# Reading a minibinder's interface with a bacterial oxidoreductase

The starting design was a helical minibinder of 78 residues, set against a putative bacterial oxidoreductase, possibly a single domain of that protein.

Target sequence: MKKGARMSETLNVVTLLGSLRKGSFNGMVARTLPKVAPAGMTVSPLPSIGDIPLYDADIQQEEGFPASVEALAEQIRNADGVVIVTPEYNYSVPGGLKNAIDWLSRLPEQPLAGKPVLIQTSSMGRLAARAASIICARFWCSLMRW

Starting binder sequence: SKKFDKFIVITAYITRFLMEYVLSQGGSFSQEELDRLLESELFKKELKKAQEAAKEHEKRAKEKGMSLEEYLIMLLNQ

Computed backbone of the complex, before any changes:
Amino acid sequence: MKKGARMSETLNVVTLLGSLRKGSFNGMVARTLPKVAPAGMTVSPLPSIGDIPLYDADIQQEEGFPASVEALAEQIRNADGVVIVTPEYNYSVPGGLKNAIDWLSRLPEQPLAGKPVLIQTSSMGRLAARAASIICARFWCSLMRW
Amino acid sequence: SKKFDKFIVITAYITRFLMEYVLSQGGSFSQEELDRLLESELFKKELKKAQEAAKEHEKRAKEKGMSLEEYLIMLLNQ
């Protein structure tokens, strides 16, 4: 179906916030992104990942996917691109973000697979955050090849 | 998409600006201060610079026969 995705070249980009702290710098970045979107693009926040239960294969097998995971997946699936805004992505990905990604990866059709994704980090010093911002797109492309 | 690739560049420049700005303010500022910054002439100027940088990178990528994403990855490897 081409209707929504092809109407007037408007791209729907969603943000996945990896920080749960109120007032965090990552939250500030995520809040800024709608204001810097180019013409023909909208940027909207995904629901908080704070309510997603810790991944457990027994829960998945016995009860299926939590409603919060299903809602997240539906919004990602409908988006043209995703920006993951996280305080750290090197060897210290926040547990809530990792947990959300673990649940999403177990879905029959992973919503993030083949999806254009930018990982934006702002938790390190000026030089490290700068390098991490640029490297995030490359790192995510490698991850999607799994 | 080409719009998403340009958004990547803009986001990187704006994130760097925000980090530098927060550090210049002693390492923190409130949501109210962010709202004021986003409406300021300073932010509008920095956004315009980011947009111009995205266009320049796109142009250079095209000159090399690359997508903007490929070009940005090449720059990271230098």
């Amino acid at each position: 179906m081409k209707k929504g995705a092809r109407m007037s070249e408007t791209l729907n980009v969603v943000t996945l916030l990896g920080s749960l702290r109120k007032g965090s710098f990552n939250g500030m970045v995520a809040r800024t992104l709608p204001k810097v979107a180019p013409a023909g693009m909208t940027v909207s926040p995904l629901p908080s990942i704070g309510d997603i239960p810790l991944y457990d294969a027994d829960i998945q097998q016995e009860e299926g996917f939590p409603a919060s995971v299903e809602a997240l997946a539906e919004q990602i699936r409908n988006a043209d691109g995703v920006v993951i805004v996280t305080p750290e992505y090197n060897y210290s990905v926040p547990g809530g973000l990792k947990n959300a990604i673990d649940w999403l990866s177990r879905l029959p059709e992973q919503p993030l697979a083949g999806k254009p994704v930018l990982i934006q980090t702002s938790s390190m010093g000026r030089l490290a955050a700068r390098a991490a911002s640029i490297i995030c797109a490359r790192f995510w492309c490698s991850l999607m090849r799994w | 998409s080409k719009k998403f690739d340009k958004f990547i560049v803009i986001t990187a420049y704006i994130t760097r600006f925000l980090m530098e700005y927060v550090l210049s303010q002693g390492g923190s500022f409130s949501q109210e201060e962010l709202d004021r910054l986003l409406e300021s002439e300073l932010f509008k100027k920095e956004l315009k610079k980011a947009q111009e940088a995205a266009k320049e990178h796109e142009k250079r990528a095209k000159e090399k026969g690359m997508s903007l994403e490929e070009y940005l990855i090449m720059l990271l490897n230098q």

The binder's first helix lay across a largely nonpolar surface, running from target strand residues L11, V13 and L118 to target helix residues F25, V29 and V36. Its second and third helices also met that target helix, while its fourth reached a target loop at I134. All structures and binding outcomes here were computed, and none has been backed by experiment.

## 1. Position 34

The variant with L to K at position 34 was expected to bind far more weakly than the starting design. In the second helix, binder L34 had rested against target M28. With lysine, the binder could not be placed reliably, perhaps because a charged group was a poor partner for methionine. The starting design remained the running best.

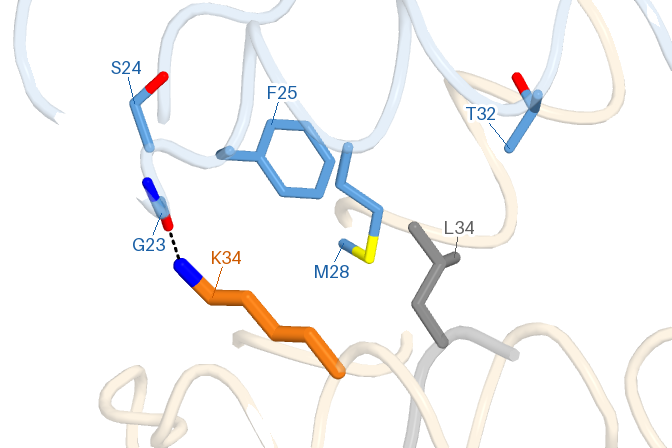
L to K at position 34, with the old side chain gray, the new one orange, and target residues including F25, M28 and T32 blue. In every panel, a dashed line is a polar contact in that particular model; the text counts only contacts that most of the models share.

## 2. Position 51

Q to E at position 51 was tried, and predicted binding held steady. Neither side chain at this third-helix position kept contact with the target, so the added charge probably had little to act on. The pose shifted, and the swap was not kept.

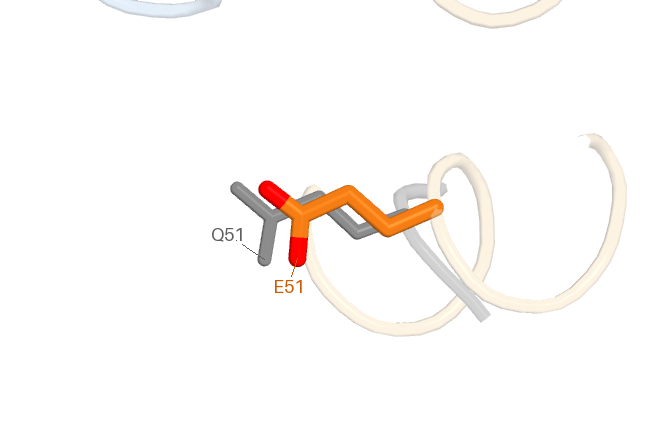
Q to E at position 51, with no target residue near enough to draw.

## 3. Position 4

F to N at position 4 made predicted binding weaker. Binder F4, early in the first helix, had nestled among target V13, M41, G81 and P116, whereas the variant had no dependable pose. A small polar amide presumably could not replace a ring in such nonpolar surroundings. Phenylalanine stayed.

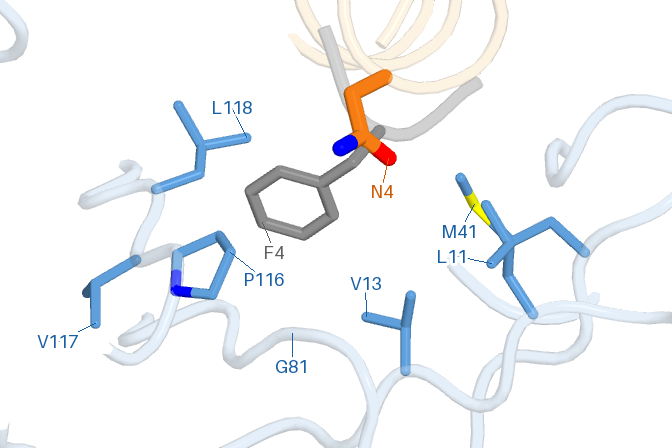
F to N at position 4, beside target V13, M41, G81 and P116.

## 4. Position 3

The variant with K to L at position 3 was expected to bind far more strongly than the running best. Binder K3 had touched only target L11; leucine kept that contact and added target P38, G40 and M41. Its branched, uncharged side chain appeared to suit this hydrophobic patch well enough to outweigh two losses: the hydrogen bond from binder T15 to target Q120, and the contact of binder L38 with target K35. This variant became the running best.

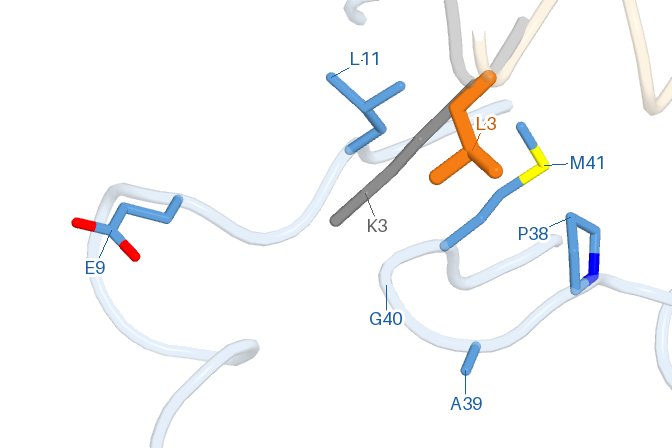
K to L at position 3, near target L11, P38, G40 and M41.

## 5. Positions 8 and 76

I to A at position 8 was tried with L to Q at position 76, and modelled binding rose. In the first helix, alanine stayed against target L118 and traded target I134 for I135. In the fourth, leucine had leaned on target I134, while glutamine only grazed it and target R130. Binder M19 also gained target M124.

Less nonpolar bulk near this loop may have let the binder settle better, though neither swap could be credited separately. Both entered the running best.

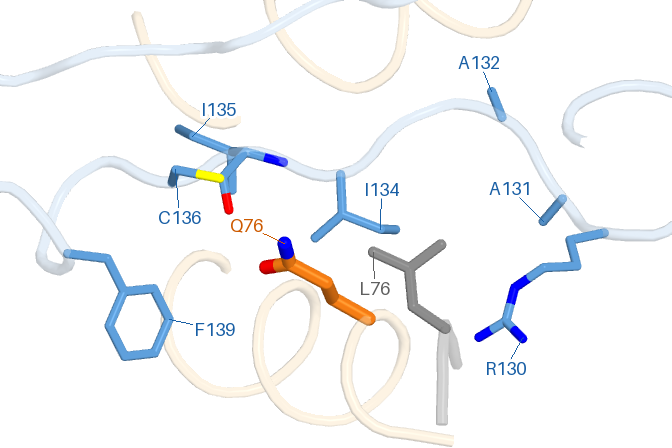
L to Q at position 76, with target R130, I134 and I135.

## 6. Positions 3 and 8

L to W at position 3, together with A to M at position 8, made predicted binding far weaker. Tryptophan left target P38 and G40 for V13, G81 and P116, and methionine touched target I134 in place of I135. As the pose moved, binder F4 lost target V13 and binder T11 lost its packing against target L118 and Q120.

The larger side chains may have displaced the helix, and new hydrogen bonds from binder T11 and T15 to target Q120 did not compensate. Neither swap was kept.

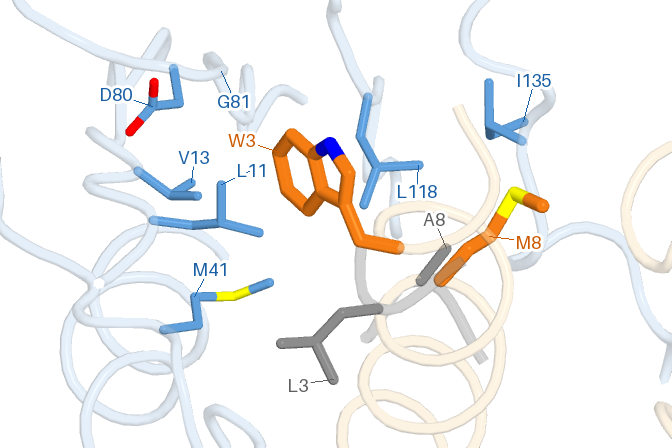
L to W at position 3 and A to M at position 8, among target L11, V13, M41, L118 and I135.

## 7. Position 39

The variant with E to Q at position 39 was predicted to bind on par with the running best. Removing this second-helix charge broke a salt bridge to target K35. In the shifted pose, binder V22 gained target M124 and binder L23 gained target A129. Either the bridge contributed little, as is common near water, or the new packing offset its loss. Glutamate was retained.

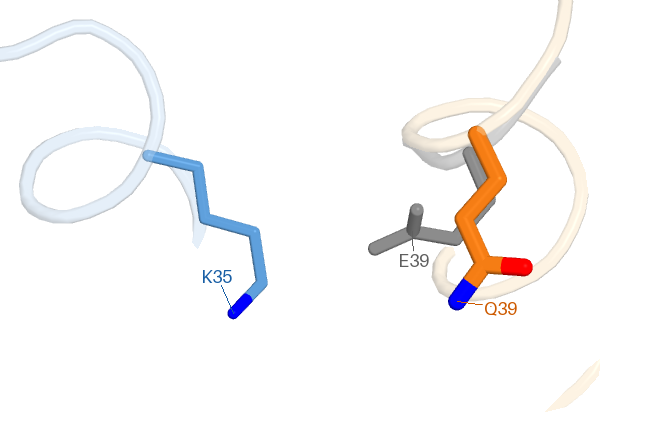
E to Q at position 39, shown with target K35.

## 8. Position 31

Q to E at position 31 was tried, and computed binding stayed about level. Binder Q31, in the second helix, had lain against target R31, but glutamate only brushed it. Opposite charges need suitable geometry to pair, and no salt bridge appeared. The running best was unchanged.

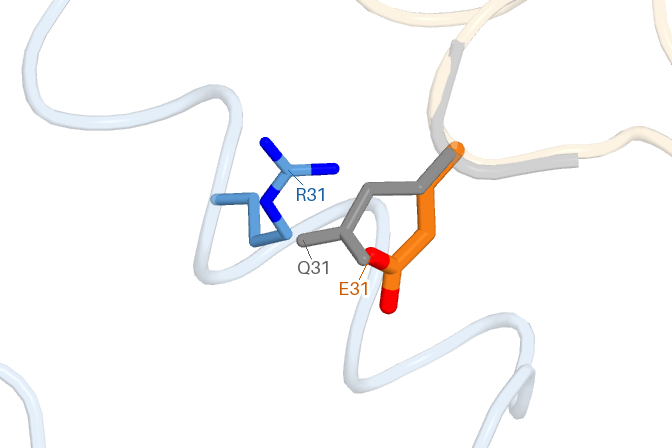
Q to E at binder position 31, shown with target R31.

## 9. Positions 4 and 43

F to Y at position 4, with F to Q at position 43, made predicted binding far weaker. Tyrosine formed hydrogen bonds to the backbone of target V82, P116 and L118, but lost the ring's packing against target V117 and L118. In the third helix, binder F43 had covered target T32 and V36; glutamine scarcely reached the latter.

The pose changed, separating binder F7 from target V83 and binder Q31 from target R31. Lost packing plausibly outweighed the new bonds, and both swaps were dropped.

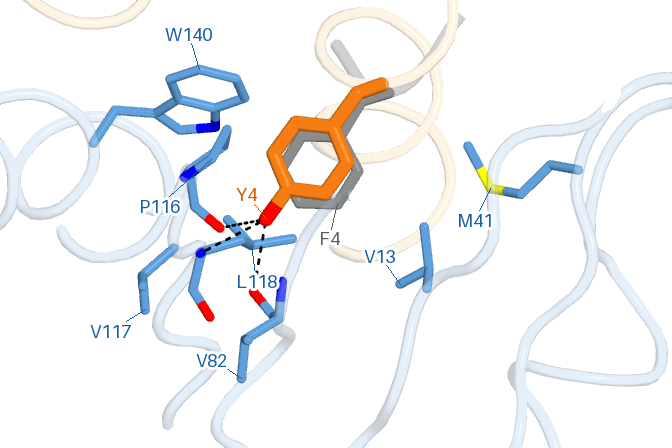
F to Y at position 4, with target V13, V82, P116 and L118.

## 10. Positions 43 and 76

The variant with F to S at position 43 and Q to Y at position 76 was expected to bind about as well as the running best. Neither new residue held a lasting target contact, and binder I10 lost target V36 as the pose moved. The contacts did not explain why this cost so little, but the result suggested that binder F43 was not essential. Neither swap was carried forward.

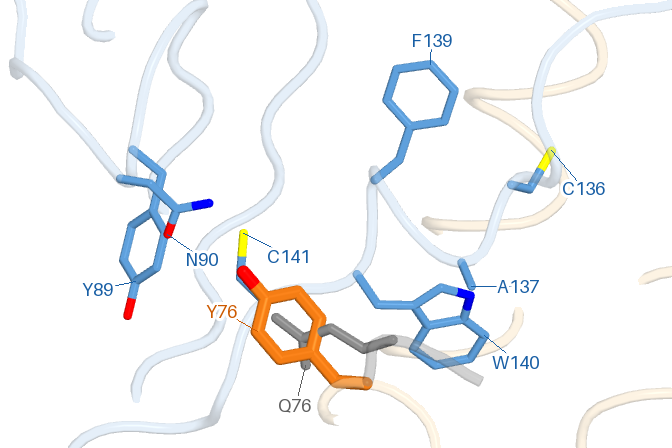
Q to Y at position 76, with target Y89, C136, F139 and W140.

## 11. Positions 15 and 29

T to H at position 15 was tried with F to K at position 29, and modelled binding dropped. Midway along the first helix, histidine kept target F25 but exchanged target Q120 for V29 and S122. Lysine, in the following loop, still met target M28. The binder shifted, its F7 losing target V83 and its T11 losing target Q120. Histidine may have been too bulky, although its effect was not isolated. Both swaps were set aside.

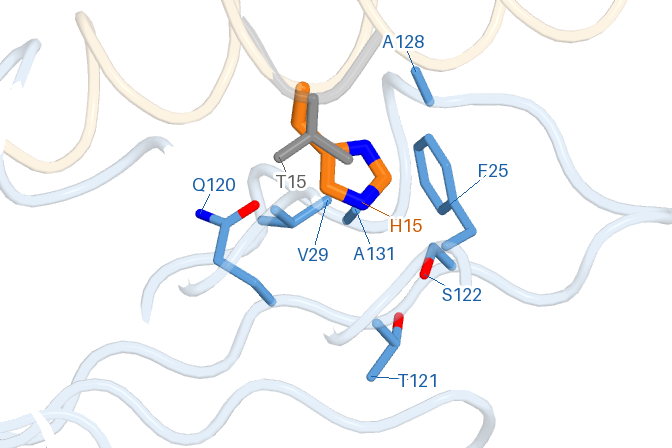
T to H at position 15, near target F25, V29, Q120 and S122.

## 12. Positions 1 and 29

S to W at position 1, with F to I at position 29, made computed binding far weaker. The terminal serine had only skimmed target L11, whereas tryptophan lay against target L11, D80 and P116, with a backbone hydrogen bond to target R138. Isoleucine preserved contact with target M28.

In the altered pose, binder A12, T15 and M19 gained target I134, A132 and A131, respectively, while binder T11 lost target L118. These changes, mostly gains, did not readily explain the outcome. The running best stood.

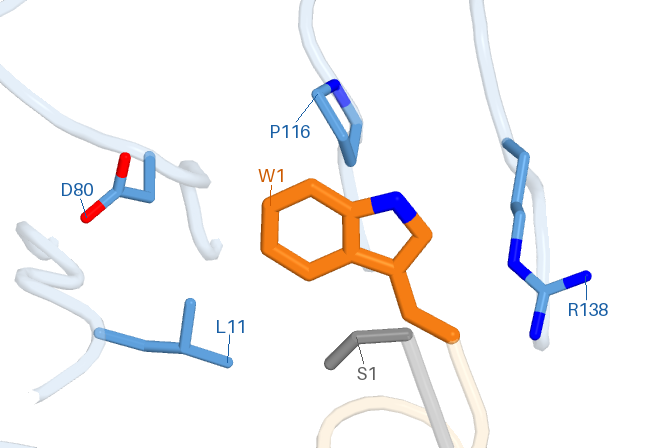
S to W at position 1, with target L11, D80, P116 and R138.

## 13. Positions 3 and 75

The variant with L to F at position 3 and L to Y at position 75 was predicted to bind more weakly than the running best. Like tryptophan earlier, phenylalanine left target P38 and G40 and moved toward V13, G81 and P116. Binder position 75, in the fourth helix, engaged the target neither before nor after.

The pose shifted, and binder T11 and T15 again formed hydrogen bonds to target Q120 while binder F7 and T11 lost packing. The recurring pattern hinted that a ring at position 3 unseated the helix. Neither swap was kept.

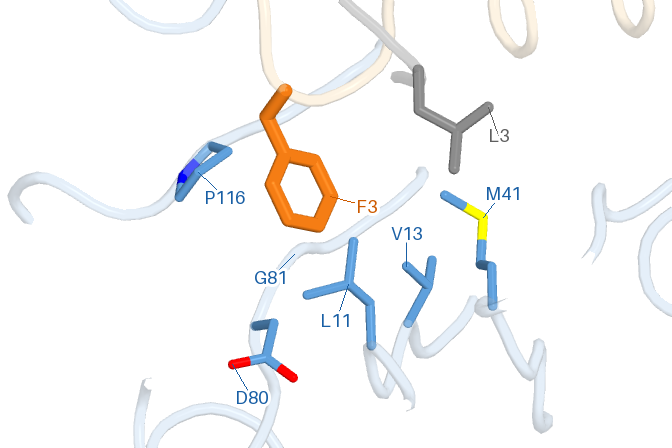
L to F at position 3, with the old binder overlaid on the new pose beside target L11, V13, G81 and P116.

## 14. Positions 4 and 76

F to Y at position 4 was tried with Q to I at position 76, and predicted binding fell. Tyrosine again bonded to the backbone of target V82, P116 and L118 and lost target V117, while isoleucine found target C136. Burying a hydroxyl strips it of water, a cost that new hydrogen bonds do not always repay. That could fit both variants with binder Y4, though each carried another swap. The pair was discarded.

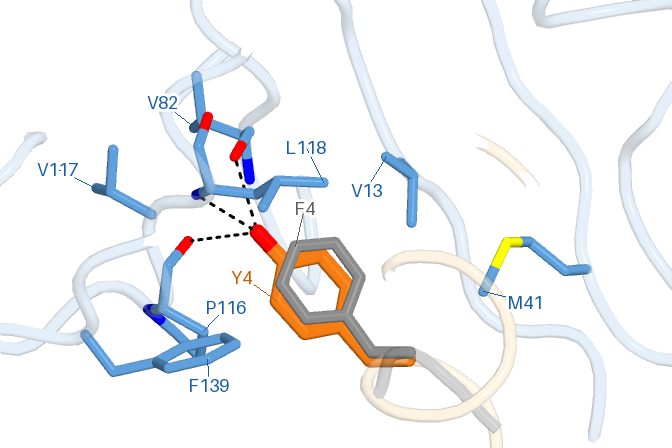
F to Y at position 4, among target M41, V82, P116, V117 and L118.

## 15. Position 18

L to Y at position 18 made modelled binding weaker. Binder L18, in the first helix, had fitted among target F25, V29 and T32. Tyrosine added a hydrogen bond to target T32 but lost target V29. The binder moved, gaining contacts along target I134 to C136 while its Q31 parted from target R31. The long, flat ring probably fitted this site less snugly, and leucine stayed.

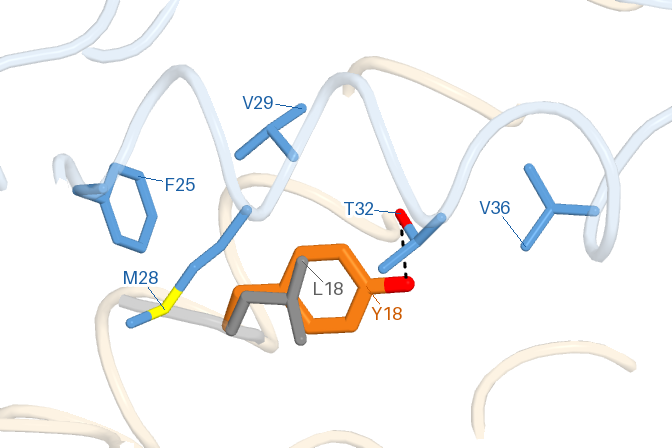
L to Y at position 18, beside target F25, V29 and T32.

## 16. Positions 15 and 76

The variant with T to L at position 15 and Q to S at position 76 was expected to bind far more weakly than the running best. Leucine kept target Q120 but traded target F25 for V29, and serine made only glancing contact with target C141. Binder F7 lost target V83, and binder T11 lost target L118. As with histidine, extra bulk at position 15 may have loosened neighboring packing. Neither swap was retained.

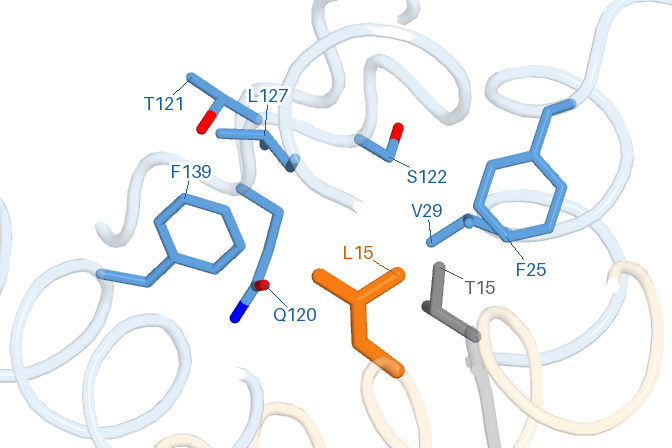
T to L at position 15, with target F25, V29 and Q120.

## 17. Positions 23 and 29

L to F at position 23 was tried with F to Q at position 29, and computed binding held steady. Late in the first helix, phenylalanine met target R130 instead of M124. Glutamine still touched target M28, as had every residue tried at position 29, and binder F4 gained target V83 in a shifted pose. This end of the interface seemed accommodating, but the running best was unchanged.

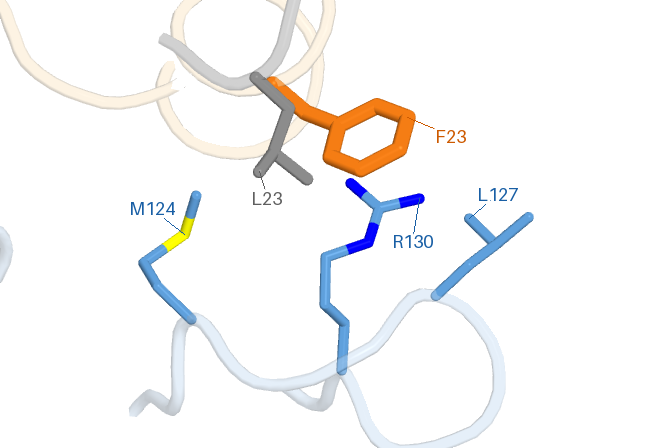
L to F at position 23, near target M124, L127 and R130.

## 18. Positions 3 and 4

L to A at position 3, with F to I at position 4, made predicted binding weaker. Alanine hardly reached target L11, P38 and M41, and isoleucine kept only target P116 from the ring's former partners. The pose shifted, and the smaller side chains probably left this nonpolar region underfilled. Both swaps were dropped.

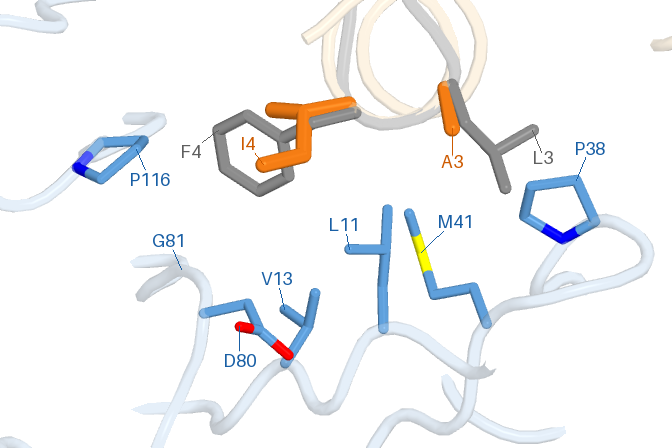
L to A at position 3 and F to I at position 4, with target L11, V13, P38, M41 and P116.

## The overall best design

Variant 5 was the best overall, with a confidently modelled interface and far better predicted binding than the start. It carried K to L at position 3, I to A at position 8 and L to Q at position 76.

Final binder sequence: SKLFDKFAVITAYITRFLMEYVLSQGGSFSQEELDRLLESELFKKELKKAQEAAKEHEKRAKEKGMSLEEYLIMLQNQ

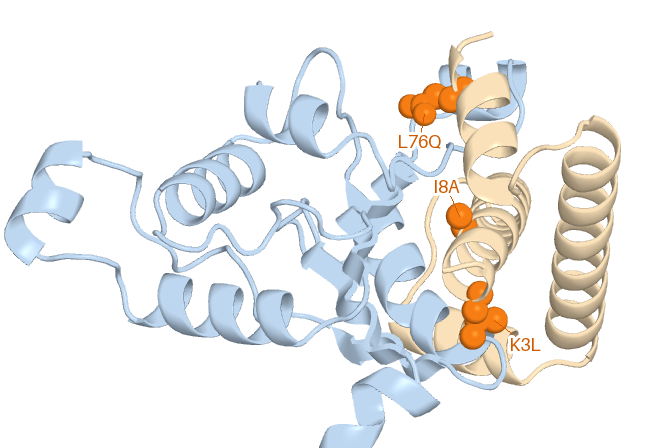
The final complex, with the target pale blue, the binder pale orange, and side chains that differ from the start as orange spheres.

## What this target wanted from a binder

The predictions favored a closely fitted, mostly nonpolar first helix. Single swaps supported leucine at position 3 against target L11, P38 and M41, phenylalanine at position 4 against target V13, P116 and L118, and leucine at position 18 against target F25, V29 and T32. In the second helix, leucine at position 34 was strongly preferred to lysine beside target M28.

Paired swaps pointed less firmly to small residues at binder positions 8 and 15, namely alanine and threonine. Binder F7 and T11 were never varied, but their packing against target V83 and L118 often slipped in variants predicted to bind more weakly. Binder positions 31, 39 and 51 tolerated exchanges between glutamine and glutamate, and positions 23, 29, 43 and 76 accepted change in certain pairings.

The predictions argued against lysine or asparagine at the nonpolar sites where each was tried alone, and against tyrosine at position 18. More tentatively, they disfavored rings at position 3, tyrosine at position 4, shrinking those two residues together, and added bulk at positions 8 and 15. Overall, they favored side chains sized to the surface over extra hydrogen bonds gained at the expense of packing.